The target, a bacterial rhodanese-related sulfurtransferase, has this sequence: MTDDNLSWLSRWYLAQCDGDWEHSHGVTIGTLDNPGWWLRIDLSGTPMEGRAFARVEHGEPSSDLDEWQLTGSWWVAQVKGGTFEVACGPLDLVAAVGVFRRWVATLA

The starting binder is a nanobody with this sequence: EVQLVESGGGLVQAGGSLRLSCAASGSIANALQMGWYRQAPGKQRVVVASIVSEILTGYSNSVKGRFTISRDNAKNTVYLQMNSLKPEDTAVYYCWLRNIYRNNYWGQGTQVTVSS

Here is the predicted structure of the unmutated complex.
């Protein structure tokens, strides 16, 4: 059974909503000035608050603003200041959500 | 609304260094992306350096290895350290900020002139 990462993120978000959390916290997705995406998830008040996360780097994260078209799939993710953040290539948003999903799955 | 004020420009000899600063009037903690563009006379404004949140920096090929972008959230300031300057780096340098919920914001620009 395959569950799409965006659908999973939607359900995770709903699970955090309790009549209070969603008024101060949430999930933000935006596009970068160079082709790519940025995803931010507030962790305060969620089960993931304070949990360790090792920075993830995949591919060759674009540091060359002139030759972004030659870069394959990439993402870079970290947790800082109570926030999960990931930046990724233009076709990598679902994979970037997958980084968060796999981290949440470590709760046992 | 965020206002951006650049400083640190000036005249320098080739091979020299300058450090540009961009002070923001409000918090930059929620800024999606910040960076520096430059515009030489008669040319289009082009990207020089970019920083995505605190996670990733990027550079144009013409400055890679010579320029370094950084940000200091406590001071609401973005920096561009420019080393090994060349006459072709002569331009007005503009700070910019992209907020997720707002249009891009631009500073007034600061002139950098590199003499041979």
């Amino acid at each position: 059974m395959t569950d799409d990462n965006l659908s999973w993120l939607s359900r995770w978000y709903l699970a955090q909503c309790d009549g209070d959390w969603e008024h101060s916290h949430g999930v933000t997705i935006g596009t970068l000035d160079n082709p790519g995406w940025w995803l931010r998830i507030d962790l305060s008040g969620t089960p993931m608050e304070g949990r360790a996360f090792a920075r993830v780097e995949h591919g060759e994260p674009s540091s060359d603003l002139d030759e972004w078209q030659l870069t394959g799939s990439w993402w870079v993710a970290q947790v800082k200041g109570g926030t999960f953040e990931v930046a990724c290539g233009p076709l990598d948003l679902v994979a970037a959500v997958g980084v968060f999903r796999r981290w949440v799955a470590t709760l046992a | 609304e965020v206002q951006l004020v650049e400083s640190g420009g000036g005249l320098v000899q080739a091979g020299g260094s300058l450090r540009l600063s961009c002070a923001a009037s409000g918090s930059i903690a929620n800024a999606l992306q910040m960076g520096w563009y430059r515009q030489a006379p008669g040319k289009q404004r082009v990207v020089v350096a970019s920083i995505v949140s605190e996670i990733l920096t990027g550079y144009s090929n013409s400055v890679k290895g010579r320029f370094t972008i950084s940000r200091d959230n406590a001071k609401n300031t973005v920096y561009l350290q420019m080393n090994s300057l060349k006459p072709e780096d002569t331009a007005v340098y503009y700070c910019w900020l992209r907020n997720i919920y707002r249009n891009n914001y631009w500073g007034q620009g600061t002139q950098v002139t590199v003499s041979s």

The site spans target strands carrying T28, W38, R40, V76 to Q78, K80 and E85, along with loops around D33 and from P61 to D66. Numbering runs sequentially along each chain, not by an antibody scheme.

Every structure and verdict here comes from computation, and no affinity has been measured. We compare each mutant with the template, the best design so far. Edited positions always belong to the binder.

## Mutant 1

We begin with Q to Y at position 33, I to Q at 55, Y to Q at 59 and Y to T at 101. Q33 touches target L32 and D33, I55 lies against the target's V76 strand, and Y59 pairs backbones with target S63 and L65. Y101 has no steady partner.

The predicted effect is strongly negative. No reliable pose emerges, though a polar residue at 55 may suit its partly hydrophobic patch poorly.

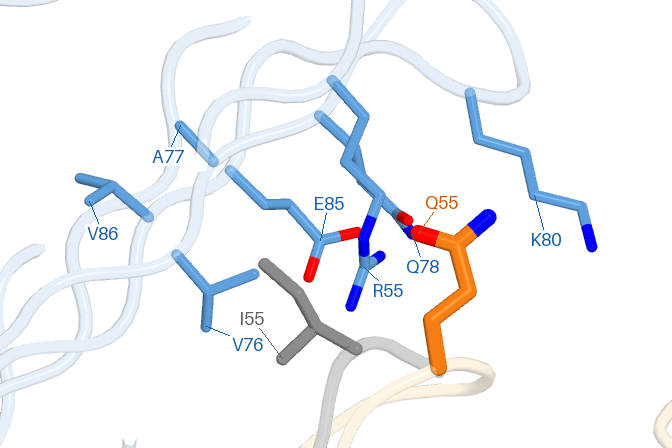
I to Q at position 55 near target V76, Q78 and E85, with the old side chain gray, the new orange and the target blue. Here and below, any dashes link polar atoms that lie close in one sampled model; the discussion ignores those that don't recur across predictions.

## Mutant 2

Next come N to R at position 30, in CDR1, and S to T at 50, in CDR2. N30 hydrogen-bonds to target R40, and S50 rests on target L65.

The pair is predicted to diminish binding sharply. The model cannot place this mutant, but one arginine facing another could plausibly repel.

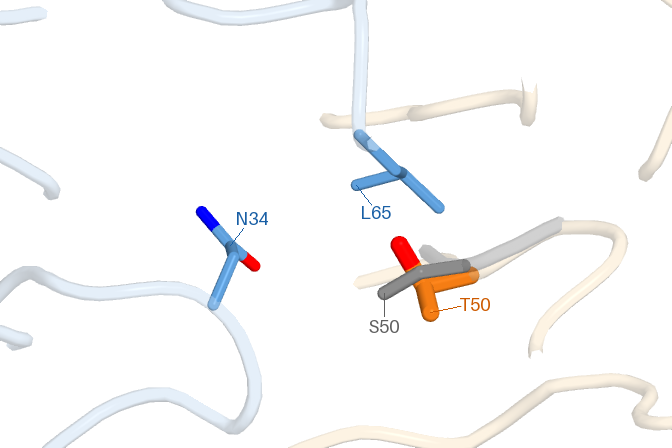
S to T at position 50, with target N34 and L65.

## Mutant 3

Here we have N to Y at position 30, V to W at 52, E to D at 54 and G to Q at 58. On the target, N30 bonds to R40, V52 contacts L32 and W38, E54 forms a salt bridge with K80, and G58 grazes S63 and L65.

Predicted binding falls steeply, and the pose is uncertain. Tryptophan may be too bulky, or aspartate too short to reach the lysine.

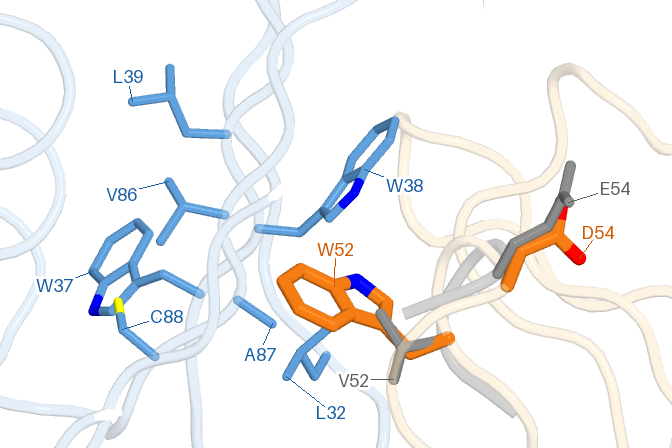
V to W at position 52 and E to D at 54, with target L32, W38 and A87.

## Mutant 4

Now take I to T at position 55, on the target's V76 strand, and G to E at 58, skimming target S63 and L65.

Again the predicted effect is strongly negative, with no dependable pose. Threonine sacrifices hydrophobic surface, while glutamate may bring negative charge near target D64.

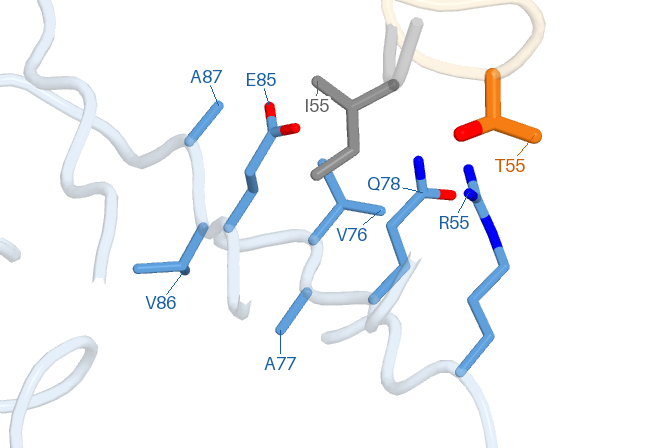
I to T at position 55, with target V76, Q78 and E85.

## Mutant 5

This mutant has L to R at position 32 and S to L at 50, where the old residues lean on target W38 and L65 respectively.

These edits are predicted to diminish binding greatly. No convincing complex forms, perhaps because both add length at snug contacts.

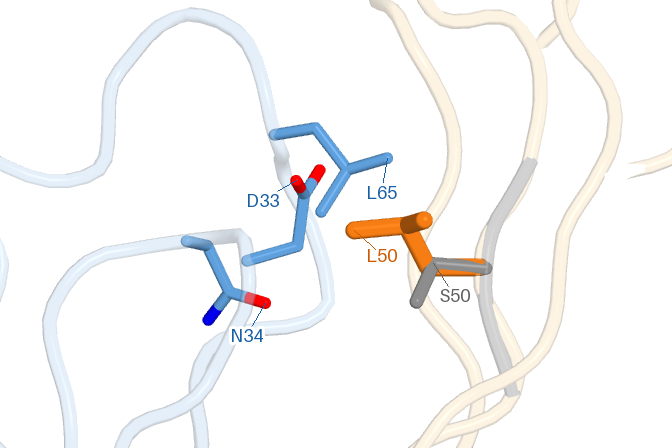
S to L at position 50, with target D33, N34 and L65.

## Mutant 6

Consider L to P at position 32 and S to G at 53. The leucine sits against target W38, and the serine hydrogen-bonds to target E85.

The predicted effect is positive, and this mutant becomes the template. Proline keeps the W38 contact, while glycine only brushes target W38 and E85. Binder Y37 loses its bond to target D33, but binder A29 and N30 gain hydrogen bonds to target R40 and T28 respectively. Proline's rigidity or glycine's freedom may help CDR1 settle there.

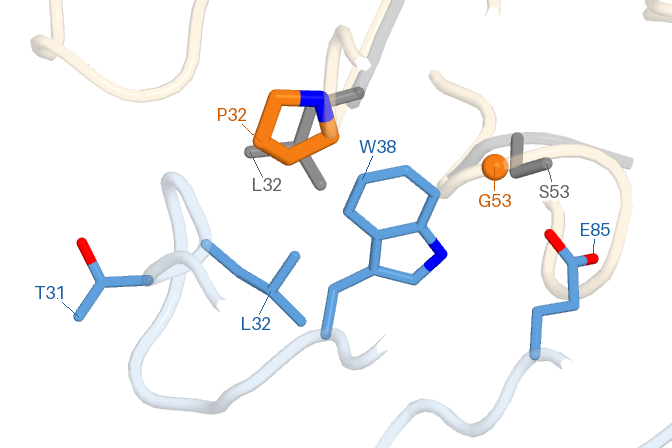
L to P at position 32 and S to G at 53, with target W38 and E85.

## Mutant 7

The edits are P to G at position 32, E to M at 54, I to T at 55 and Y to R at 59. These residues engage target W38, K80, the V76 strand and the S63 loop, in that order.

Predicted binding drops heavily, leaving no trustworthy pose. Losing the proline ring, the acidic charge or the isoleucine's hydrophobic surface could each contribute.

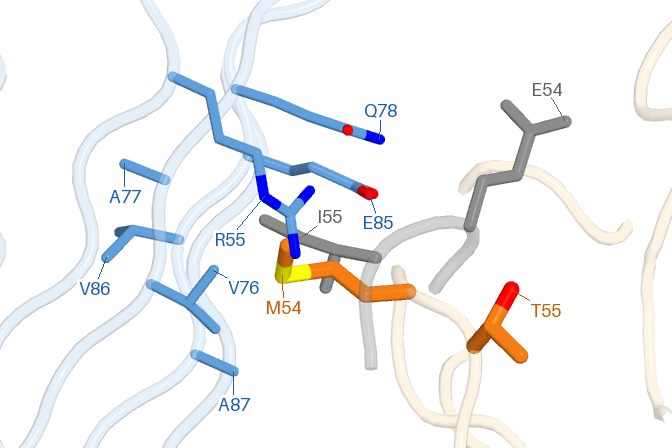
I to T at position 55 and E to M at 54, with target V76, Q78 and E85.

## Mutant 8

We try S to V at position 50 and G to N at 53. The serine now lightly touches target L65, and the glycine skims target W38 and E85.

The predicted effect is strongly negative, and placement is unreliable. Such faint contacts explain little, although both positions may lack room.

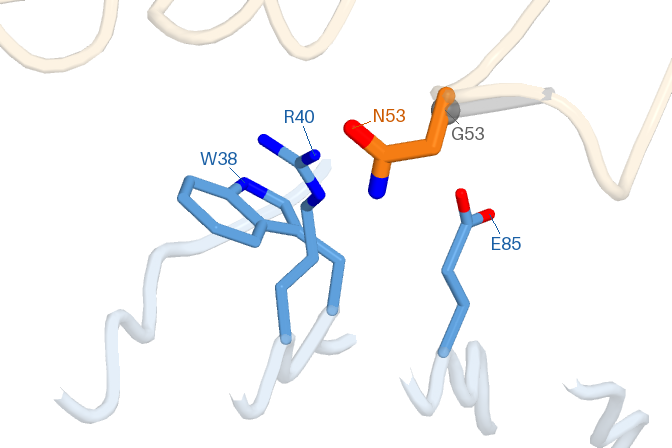
G to N at position 53, with target W38, R40 and E85.

## Mutant 9

Next are P to D at position 32, against target W38, and Y to R at 59, whose backbone bonds to target S63 and L65.

Together they are predicted to diminish binding. Aspartate still touches W38, but the pose shifts and R59 keeps only an S63 bond. Binder N30 loses target T28 and R40, which may outweigh new contacts elsewhere.

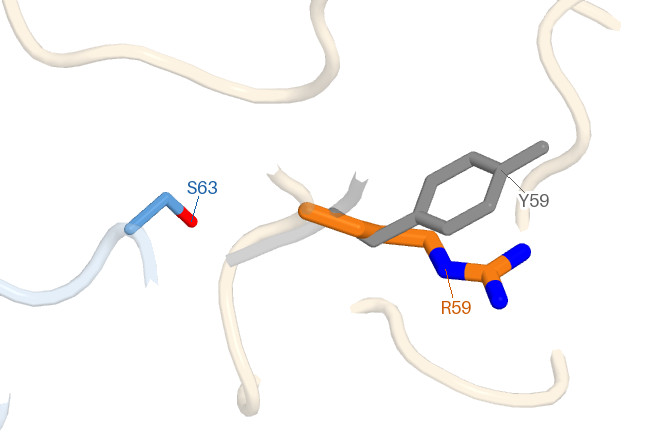
Y to R at position 59, with target S63.

## Mutant 10

In CDR3 we make R to K at position 98 and I to V at 100. R98 forms a salt bridge with target D33 and bonds to the target T31 backbone, while I100 rests on target T28.

This pair is predicted to boost binding and joins the template. Lysine keeps the salt bridge without the T31 bond, and valine just grazes target T28 and I29. Binder Q33 regains packing against target D33, so the smaller side chains may permit a closer fit.

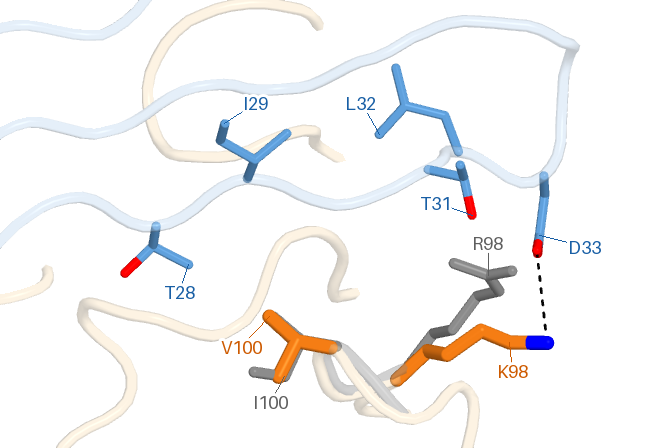
R to K at position 98 and I to V at 100, with target T28, T31 and D33.

## Mutant 11

Now we combine V to L at position 52, which contacts target L32 and W38, with Y to R at 59, paired with target S63 and L65.

The predicted effect is negative. The pose moves, leucine loses target L32, and CDR1 loses its bonds to target T28 and R40. R59 gains a salt bridge with target E60 but releases L65. Mutant 9 shifts similarly, casting suspicion on the shared arginine.

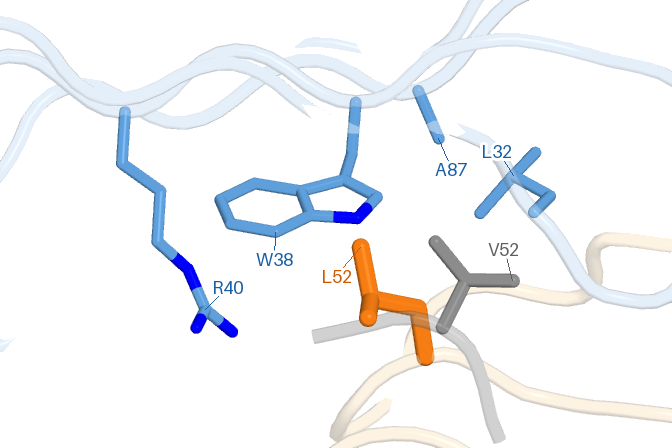
V to L at position 52, with target L32 and W38.

## Mutant 12

Here are N to D at position 30, S to A at 50, E to P at 54 and L to F at 56. On the target, N30 bonds to T28 and R40, S50 touches L65, E54 pairs with K80, and L56 contacts P61 and W74.

Binding is predicted to diminish severely, with no settled pose. Proline is one suspect, since it removes both the charge and a backbone hydrogen-bond donor.

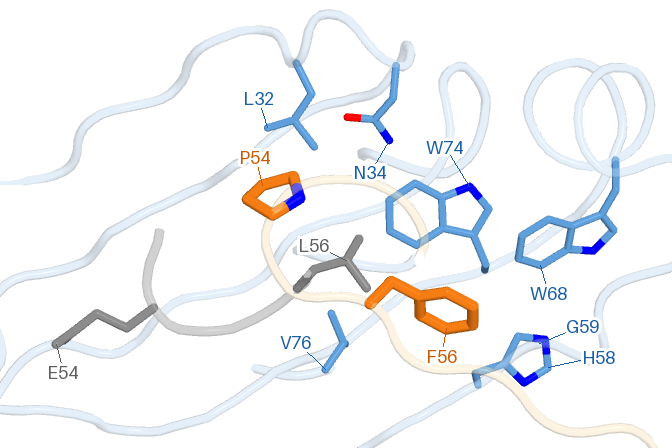
L to F at position 56 and E to P at 54, with target W74 and V76.

## Mutant 13

This time we have Q to E at position 33, I to V at 55, G to R at 58 and W to R at 96. Q33 contacts target L32 and D33, and I55 covers the target's V76 strand. G58 skims the target's S63 loop, while W96 hardly reaches target D33.

The combination is predicted to boost binding, giving a new template. E33 and V55 preserve their contacts, although E33 puts like charge beside target D33. R58 lies along target N34 and S63 to L65 and bonds to the S62 backbone, and R96 forms a salt bridge with D33. The arginines plausibly complement this acidic surface, but neither is tested alone.

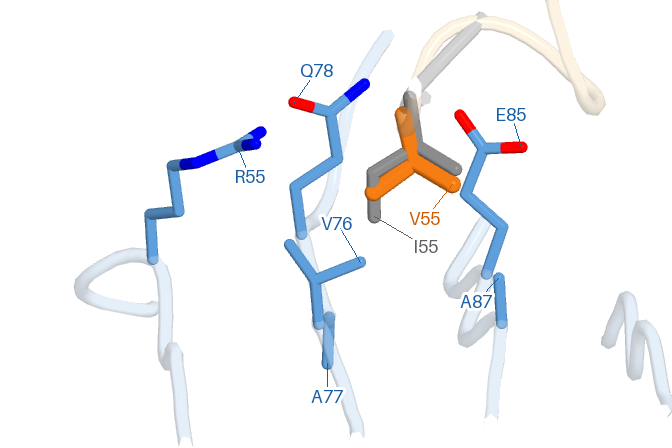
I to V at position 55, with target V76, A77 and Q78.

## Mutant 14

Take K to Q at position 98 and R to K at 102. Both old residues form salt bridges with target D33, and R102 also contacts target T31 and L32.

The predicted effect is neutral, so the template stays. Both bridges disappear, while K102 hydrogen-bonds to T31. Binder R96 may supply enough positive charge to compensate.

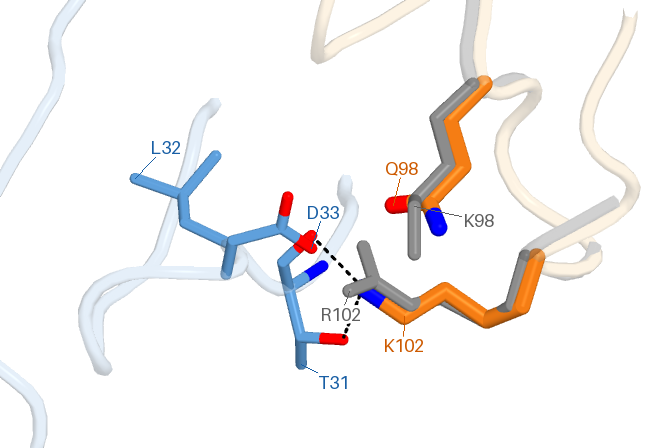
R to K at position 102 and K to Q at 98, with target T31, L32 and D33.

## Mutant 15

We make T to V at position 57, Y to W at 59, K to V at 98 and R to E at 102. T57 brushes the target's S63 loop, Y59 pairs with its backbone, and K98 and R102 bridge to target D33.

The predicted effect is strongly negative. V57 still grazes the loop, W59 keeps the pairing and V98 touches D33, but E102 has no lasting contact. Since mutant 14 tolerates losing both bridges, charge reversal or losing target T31 may matter more.

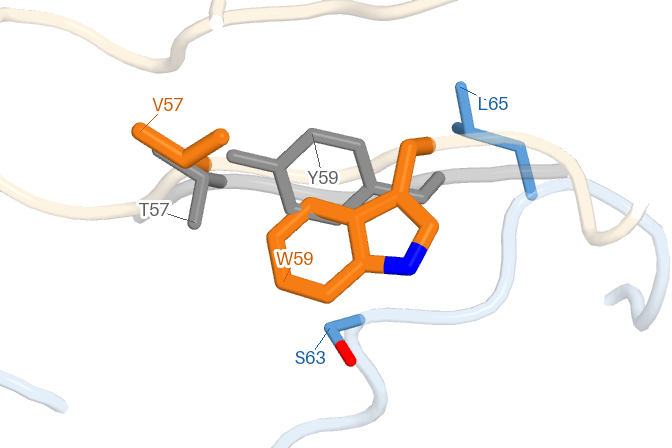
Y to W at position 59 and T to V at 57, with target S63 and L65.

## Mutant 16

The edits are E to Y at position 33, L to I at 56, Y to F at 59 and R to G at 102. On the target, E33 and R102 contact L32 and D33, L56 rests on W74, V76 and A87, and Y59 pairs with S63 and L65.

Predicted binding suffers greatly, and no credible pose remains. Glycine cannot replace the arginine's reach, though tyrosine at 33 could also crowd the interface.

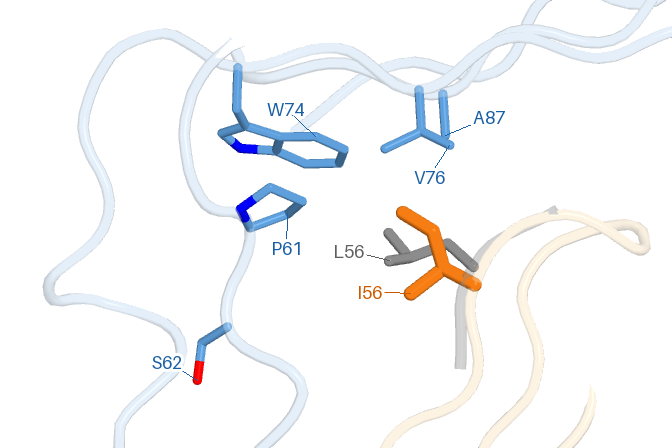
L to I at position 56, with target W74, V76 and A87.

## Mutant 17

Here P to L at position 32 restores the starting residue, alongside V to I at 52. Both old residues touch target W38, and V52 also meets target L32.

They are predicted to diminish binding substantially. Those contacts persist, but binder A29 and N30 lose their bonds to target R40 and T28 respectively. These are the bonds gained in mutant 6, suggesting that proline helps position CDR1, although isoleucine may contribute to the loss.

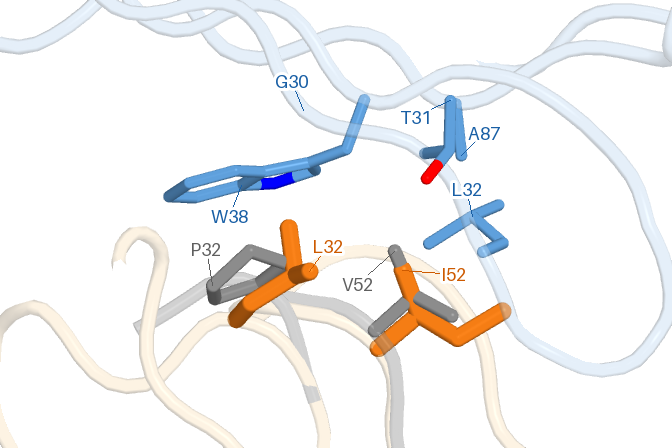
V to I at position 52 and P to L at 32, with target L32 and W38.

## The overall picture

The best design is mutant 13, which also carries the edits of mutants 6 and 10: EVQLVESGGGLVQAGGSLRLSCAASGSIANAPEMGWYRQAPGKQRVVVASIVGEVLTRYSNSVKGRFTISRDNAKNTVYLQMNSLKPEDTAVYYCRLKNVYRNNYWGQGTQVTVSS

Its interface is confidently modelled, and it is predicted to bind far better than the start.

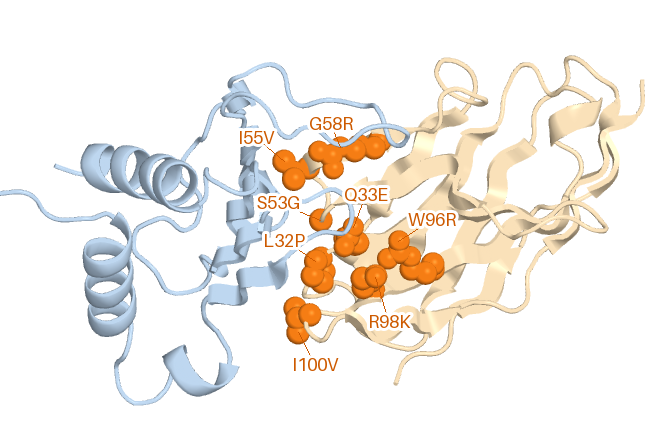
The final complex, with the target pale blue, the binder pale orange and side chains that differ from the start as orange spheres.

So what does this target want? Remembering that every edit is tested in company, the predictions favor compact nonpolar residues, binder P32 and V52, against target W38, with N30 bonding to target T28 and R40. In CDR2 they favor small residues at 50 and 53, glutamate at 54 for target K80, and aliphatic residues at 55 and 56 around target V76. Binder R58 and Y59 hold the target's S63 loop, while positive side chains at 96, 98 and 102 surround target D33, apparently with some redundancy.

The predictions argue against extra bulk at 50, 52 and 53, polar residues at 55, arginine at 59 and negative charge at 102.